Q: Which surface of the large ribosomal subunit protein uL24 does this 92-residue minibinder cover?

Target: MRVKKGDTVVVIAGKDKGKKGSVLKVYPKTSKVLVEGVNVITKHQKPSAMNQQGGIINKEAPIHISNVMPFDPETGKGVRVRYEVKDGNKVRVSAKSGKEL

Starting binder: SEIKRRLAKEIKRLMKEAKKIVKKYFVPPKSEEQKFKKELAKELYKYITKNDFVQVWGIILDIKENFDEEETKELYKKATELDNVFKKYFKQ

In silico complex, binder last:
């Protein structure tokens, strides 16, 4: 997958365009990712015996992988993924700097 | 080496077949997921045309991971065949 858990990514489209965050989870079958601080939705938690007032809960919702790019700290920008072979293994690298992602 | 040369010939044959298959994805997309599949298919087509084995190998692995096997049976099978030959090729 072009984006992995733990990657730093930049949002390139939609309401959160320009935000940078860590990938919390990937969903390969639906091509979606959960990114820290991105696509935060507001939920109203109803009152319960342990929390009589309830409250407002904010949490991230998944976004499609096409809306993010890996962040390349060498260039300070989101970058496209390229591939290299290192010791017989495929590795992801930045299309701009060649740095392993 | 002769082994690496034979493997490269097989890869080129399989890539030519894959190039035909991916054209089926060059239709106007009706969803965000179809747009993603089209973009990945176009990228694969590009690097096959350039004979860039490394990029082709990376992209076919992305296809295998993100494309549903049942929905994309023909492309998935070809990607699997290519992956097997690429593994041997890059070990040489």
């Amino acid at each position: 997958m072009r984006v992995k858990k733990g990657d730093t990514v930049v949002v390139i489209a939609g309401k959160d365009k320009g935000k940078k965050g860590s990938v919390l989870k990937v969903y390969p079958k639906t091509s979606k990712v959960l990114v820290e601080g991105v696509n935060v939705i507001t939920k109203h938690q109803k009152p319960s015996a342990m929390n009589q007032q309830g409250g407002i809960i904010n949490k991230e919702a998944p976004i499609h992988i096409s809306n993010v790019m890996p962040f390349d700290p060498e260039t300070g920008k989101g970058v496209r993924v390229r591939y290299e072979v290192k010791d017989g293994n495929k590795v992801r690298v930045s299309a701009k700097s060649g740095k392993e992602l | 080496s002769e082994i690496k040369r034979r493997l490269a010939k097989e890869i080129k044959r399989l890539m030519k077949e894959a190039k035909k298959i991916v054209k089926k994805y060059f239709v106007p997309p009706k969803s965000e997921e179809q747009k993603f599949k089209k973009e990945l298919a176009k990228e694969l087509y590009k690097y096959i045309t350039k004979n860039d084995f490394v990029q082709v190998w990376g992209i076919i692995l992305d296809i295998k991971e993100n494309f549903d096997e049942e929905e994309t049976k023909e492309l998935y099978k070809k990607a699997t065949e290519l992956d097997n030959v690429f593994k041997k090729y890059f070990k040489q």

A: It covers the target's N-terminal Met1 and Arg2, a patch around Pro28, Ser31, His64 and Ile65, and the strands bearing Arg82 to Val85 and Lys90. Binder helices 2 and 3 supply most of the contacts. All structures and binding effects discussed here are computed predictions, not experimental measurements.

Q: What does Phe36→Ile + Val54→Asn + Leu61→Tyr + Asn66→His do to the binder?

A: Predicted affinity is far lower. Originally, Phe36 rests against target Ser31, His64 and Ile65, and Val54 against target Tyr83 to Val85. Losing nonpolar packing may matter, but the variant has no reliable placement and no substitution is isolated.

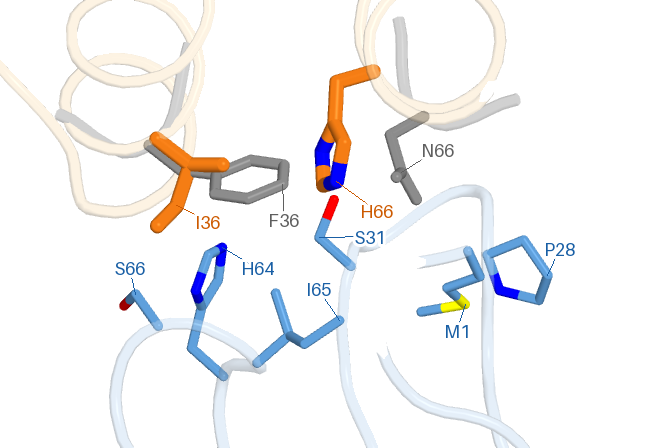
Phe36→Ile and Asn66→His overlaid on the baseline pose, with old side chains gray, new ones orange and target residues, including Pro28 and His64, blue. In every panel, a dashed line is a polar contact in that particular model; the discussion ignores those that don't recur across predictions.

Q: And Phe90→Tyr?

A: The modelled interface improves, making this the baseline, the design that subsequent substitutions build on. Either ring on helix 4 contacts target Val85. Binder Lys46 no longer sits near the similarly charged target Arg82, which may help, though the hydroxyl's role is unclear.

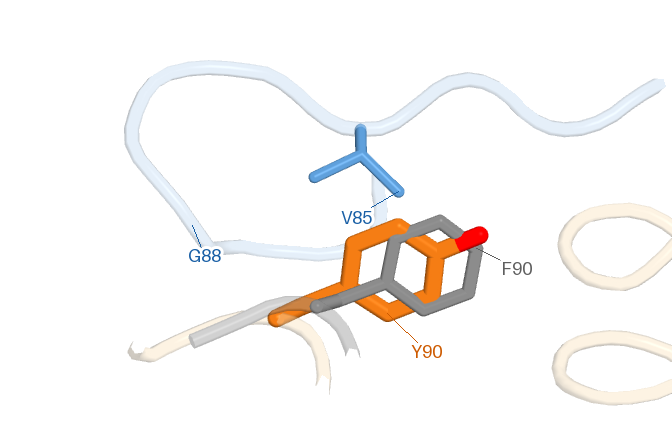
Phe90→Tyr beside target Val85 and Gly88.

Q: How does Glu32→Ser + Asp52→Ser + Val54→Tyr + Gln55→Trp fare?

A: The modelled interface deteriorates sharply, leaving the binding geometry uncertain. In the baseline, Glu32 hydrogen-bonds to target Asn67, and Gln55 to the backbone of target Tyr83. Large rings at binder positions 54 and 55 might crowd that strand.

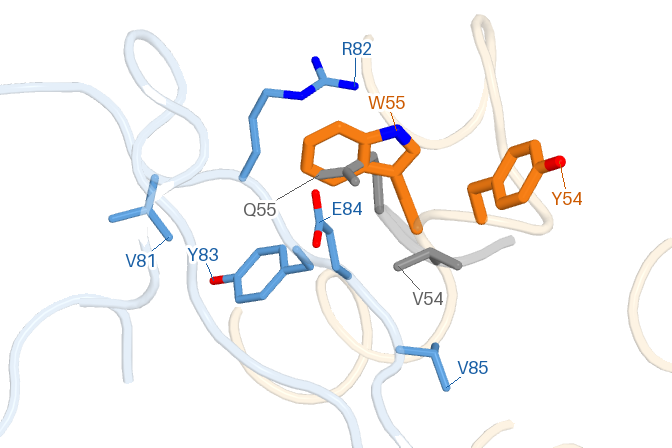
Val54→Tyr and Gln55→Trp overlaid on the baseline pose, along target Val81 to Val85.

Q: What about Thr49→Asn alone?

A: Predicted affinity is much lower, with no dependable bound arrangement. Thr49, on helix 2, has no persistent target partner, so contacts do not explain this.

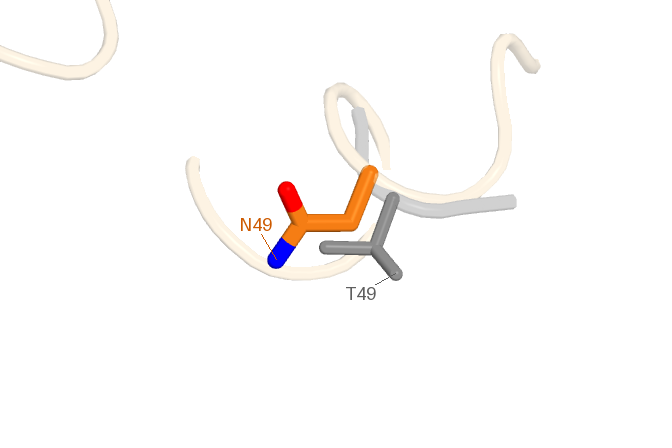
Thr49→Asn, with no target residue close enough to show.

Q: What comes of Gly58→Tyr + Asp62→Ser + Lys64→His + Glu65→Arg?

A: Far lower predicted affinity, and an unresolved placement. Baseline Asp62 forms a salt bridge with target Arg2, and both it and Glu65 hydrogen-bond to the backbone of target Met1. Removing these acids and adding arginine plausibly suits this basic region poorly.

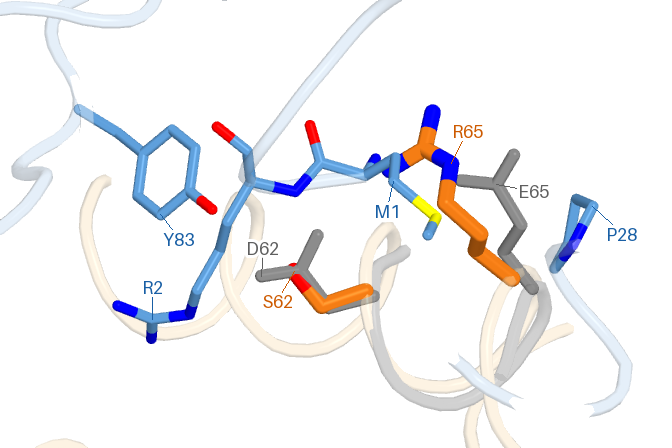
Glu65→Arg and Asp62→Ser overlaid on the baseline pose, near target Met1, Arg2 and Pro28.

Q: And Gln55→Tyr + Gly58→Ile + Glu65→Met + Tyr90→Trp?

A: The modelled interface deteriorates severely, so new contacts cannot be assigned. Binder Gly58 grazes target Tyr83 and Lys90, where isoleucine may lack room. The polar side chains of binder Gln55 and Glu65 also disappear.

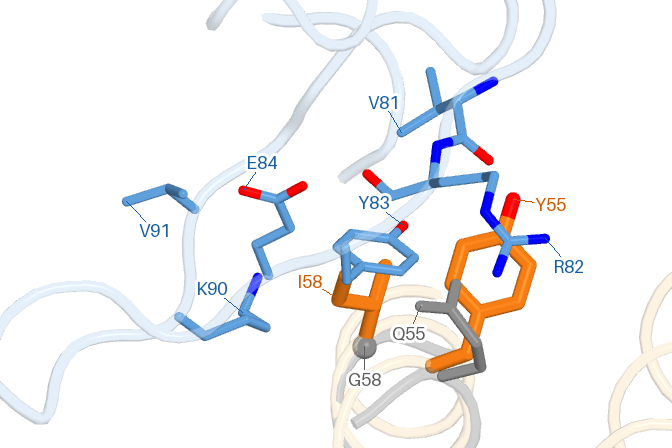
Gln55→Tyr and Gly58→Ile overlaid on the baseline pose, near target Arg82, Tyr83 and Lys90.

Q: What does Asp62→Met do by itself?

A: Predicted affinity is far lower, and the binder finds no convincing position. Methionine cannot reproduce aspartate's salt bridge to target Arg2 and is poorly suited to its hydrogen bonds with target Met1 and Tyr83. That polar network appears important.

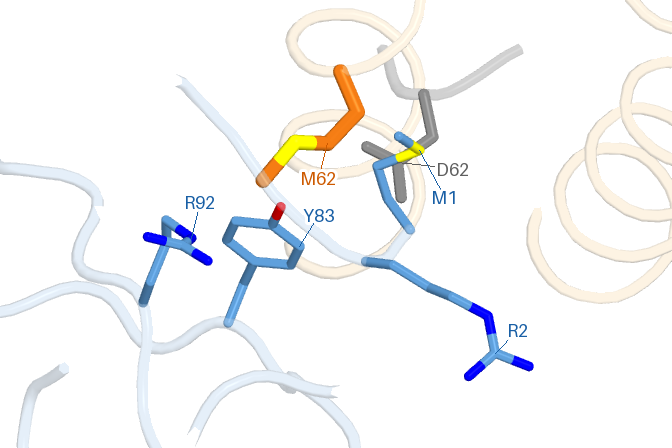
Asp62→Met among target Met1, Arg2, Tyr83 and Arg92.

Q: How about Gln55→Glu + Asn66→Phe + Lys88→Glu + Tyr90→Phe?

A: The modelled interface deteriorates greatly. The variant undoes the favorable Tyr90 and replaces Asn66, which hydrogen-bonds to the backbone of target Pro28. With several changes and no trustworthy complex, the cause stays open.

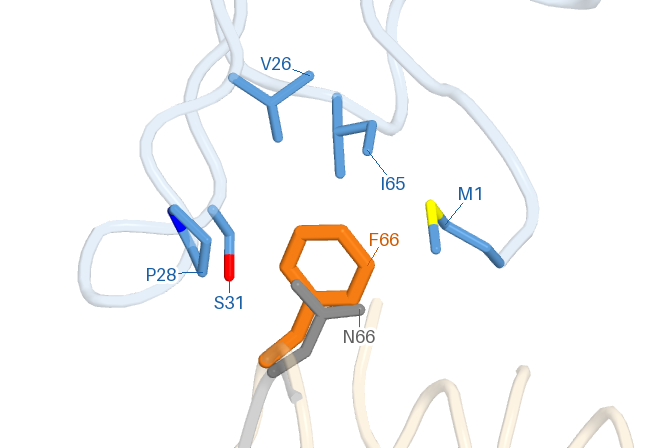
Asn66→Phe near target Val26, Pro28, Ser31 and Ile65.

Q: And Tyr47→Asp + Gln55→Glu + Asn66→Phe + Tyr90→Phe?

A: Again predicted affinity is much lower, without a settled placement. Binder Tyr47 hydrogen-bonds to target Arg82, which the shorter aspartate may not reach. The substitutions shared with the previous variant could equally be responsible.

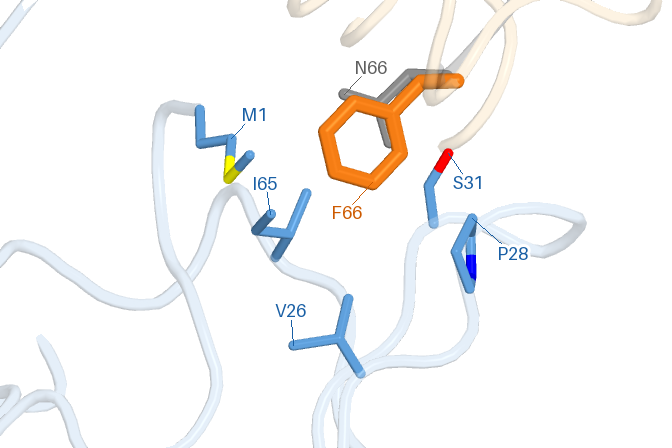
Asn66→Phe with target Met1, Val26, Pro28, Ser31 and Ile65.

Q: What happens with Phe53→Trp + Gln55→Glu + Ile59→Val + Asn66→Glu?

A: The modelled interface deteriorates steeply, and its geometry becomes unreliable. Unlike asparagine, a charged glutamate side chain cannot donate a hydrogen bond to the backbone of target Pro28. That may contribute, as may changing binder Gln55 and Ile59 near target Tyr83.

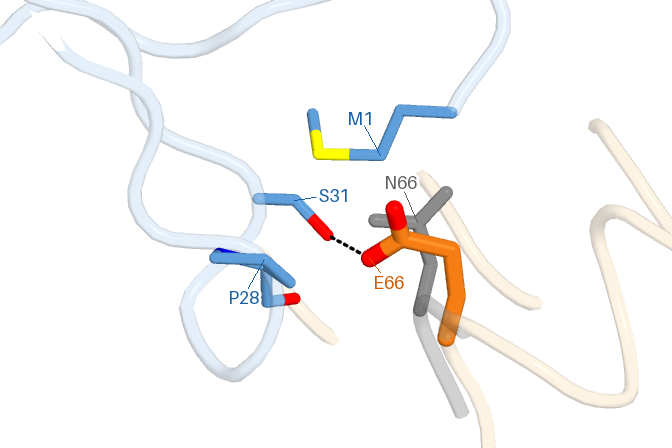
Asn66→Glu near target Met1, Pro28 and Ser31.

Q: What about Lys88→Glu alone?

A: Predicted affinity is lower. Neither side chain at this helix 4 position consistently reaches the target, so the contacts offer no explanation.

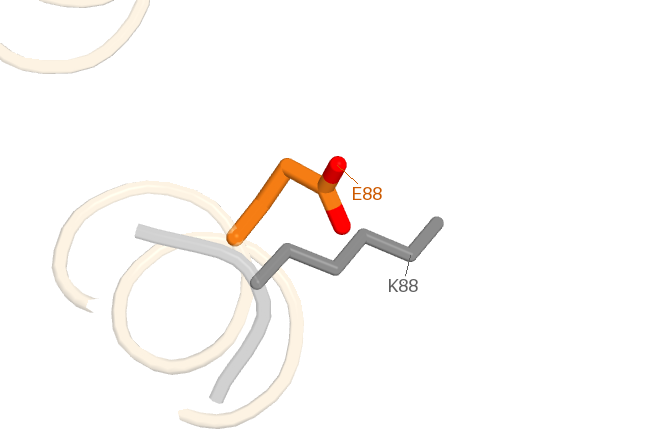
Lys88→Glu, with no target residue within drawing range.

Q: And Gln55→Asn + Leu61→Asp + Asn66→Phe + Phe86→Ile?

A: Predicted affinity is higher, and all four join Tyr90 in the baseline. Asp61 turns leucine's packing against target Lys90 into a salt bridge and also touches target Met1. Phe66 trades a backbone hydrogen bond for contact with target Val26, Pro28, Ser31 and Ile65, a largely nonpolar patch suited to a ring. Asn55 keeps the bond to the backbone of target Tyr83, while Ile86 has no lasting target contact.

Elsewhere, binder Trp57 shifts from target Val85 toward Asn89 and gains a backbone hydrogen bond with target Lys90. Binder Glu32 and Asp62 lose their bonds to target Asn67 and Tyr83, respectively. No single substitution earns the credit, particularly since Phe66 also appears in two much poorer variants.

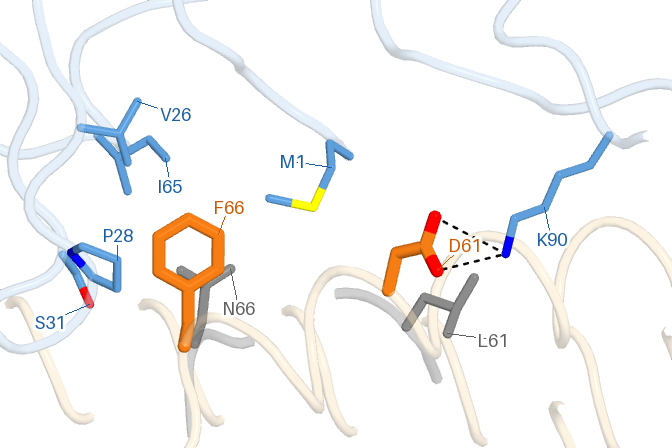
Asn66→Phe and Leu61→Asp with target Met1, Val26, Pro28, Ile65 and Lys90.

Q: How does Glu33→Gln + Tyr47→Asp + Asp62→Ser + Glu65→Pro compare?

A: The modelled interface deteriorates drastically, with no credible bound position. The variant replaces Tyr47, bonded to target Arg82, and Asp62, now bonded to the backbone of target Arg2. Proline may also distort helix 3 beside target Met1 and Pro28.

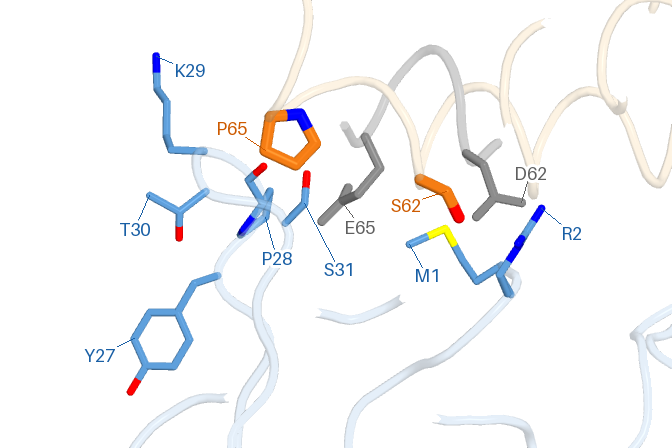
Asp62→Ser and Glu65→Pro overlaid on the baseline pose, near target Met1, Arg2 and Pro28.

Q: What does Asn55→Glu do?

A: It lowers predicted affinity. Glutamate retains the bond to the backbone of target Tyr83 and adds packing against target Arg82 and Tyr83, while binder Asp83 gains a salt bridge to target Lys90. These gains do not explain the decline, though partly burying a charge may carry a cost.

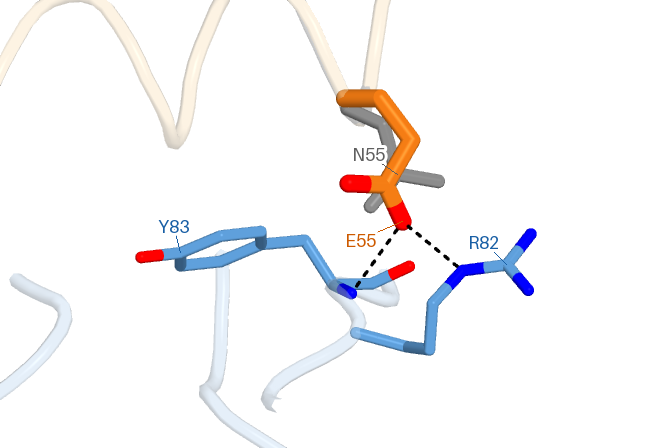
Asn55→Glu beside target Arg82 and Tyr83.

Q: And Glu32→Ala + Glu33→Lys + Glu39→Lys + Tyr90→Leu?

A: The modelled interface deteriorates. Ala32 and Leu90 preserve contact with target His64 and Val85, respectively, and Lys33 gains a bond to the backbone of target Lys29. Lys39 loses glutamate's faint contact with target Arg2, although binder Asp62 regains its salt bridge there. Added positive charge facing a basic surface may outweigh the gains.

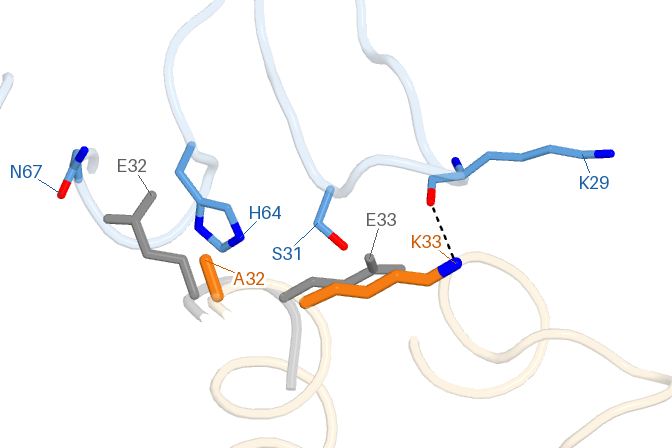
Glu33→Lys and Glu32→Ala near target Lys29, Ser31, His64 and Asn67.

Q: What about Ala8→Gly?

A: Predicted affinity is essentially unchanged, and the baseline keeps alanine. Neither residue at this helix 1 position steadily engages the target.

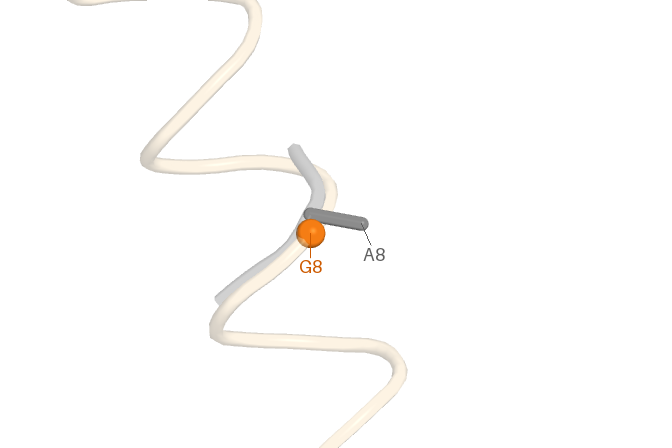
Ala8→Gly, with no target residue near enough to show.

Q: And Lys88→Glu on the current baseline?

A: Predicted affinity stays about level, so lysine remains. Binder position 88 still lacks a regular target partner, though binder Asp83 gains a salt bridge to target Lys90. The substitution's earlier cost apparently depends on the surrounding sequence.

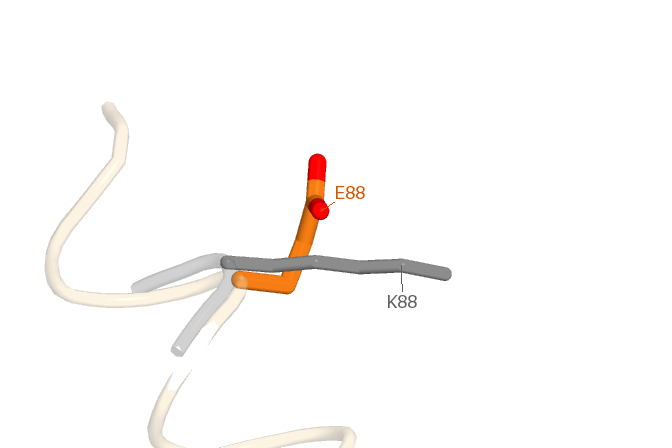
Lys88→Glu, with no target residue close enough to draw.

Q: Which design is best overall?

A: The one carrying Gln55→Asn + Leu61→Asp + Asn66→Phe + Phe86→Ile + Phe90→Tyr. Its predicted affinity is far higher than the starting binder's, and its interface is modelled with confidence.

Final binder: SEIKRRLAKEIKRLMKEAKKIVKKYFVPPKSEEQKFKKELAKELYKYITKNDFVNVWGIIDDIKEFFDEEETKELYKKATELDNVIKKYYKQ

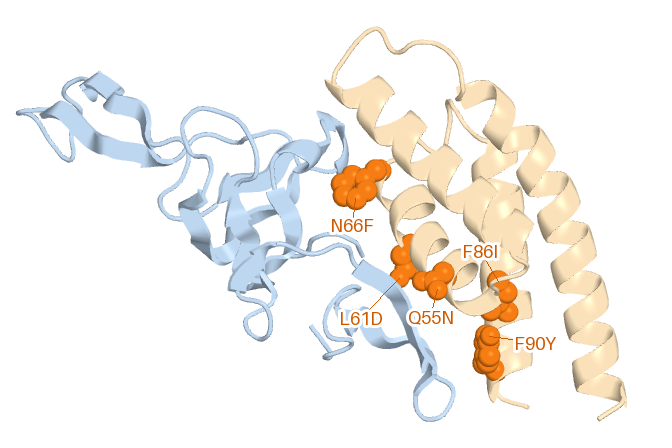
The final complex, with the target pale blue, the binder pale orange and side chains that differ from the start as orange spheres.

Q: What does this target want from a binder?

A: The predictions favor acids facing its basic groups: binder Glu43 and Asp62 at target Arg2, and Asp61 at target Lys90. Of these, Asp62 has the most direct support. The preferred design also sets aromatic Phe36 and Phe66 against the patch around target Ser31 and Ile65, though their individual contributions are not isolated.

Along the target's strands, the predictions favor a compact nonpolar Val54, a neutral Asn55 over glutamate for bonding to the backbone, Tyr47 reaching target Arg82, Trp57 against target Lys90, and Tyr90 over phenylalanine beside target Val85. They argue against removing the acid at binder position 62 or replacing Thr49 with asparagine. From combined substitutions only, they also discourage bulky residues at binder positions 54, 55 and 58, proline in helix 3, and extra positive charge facing the target.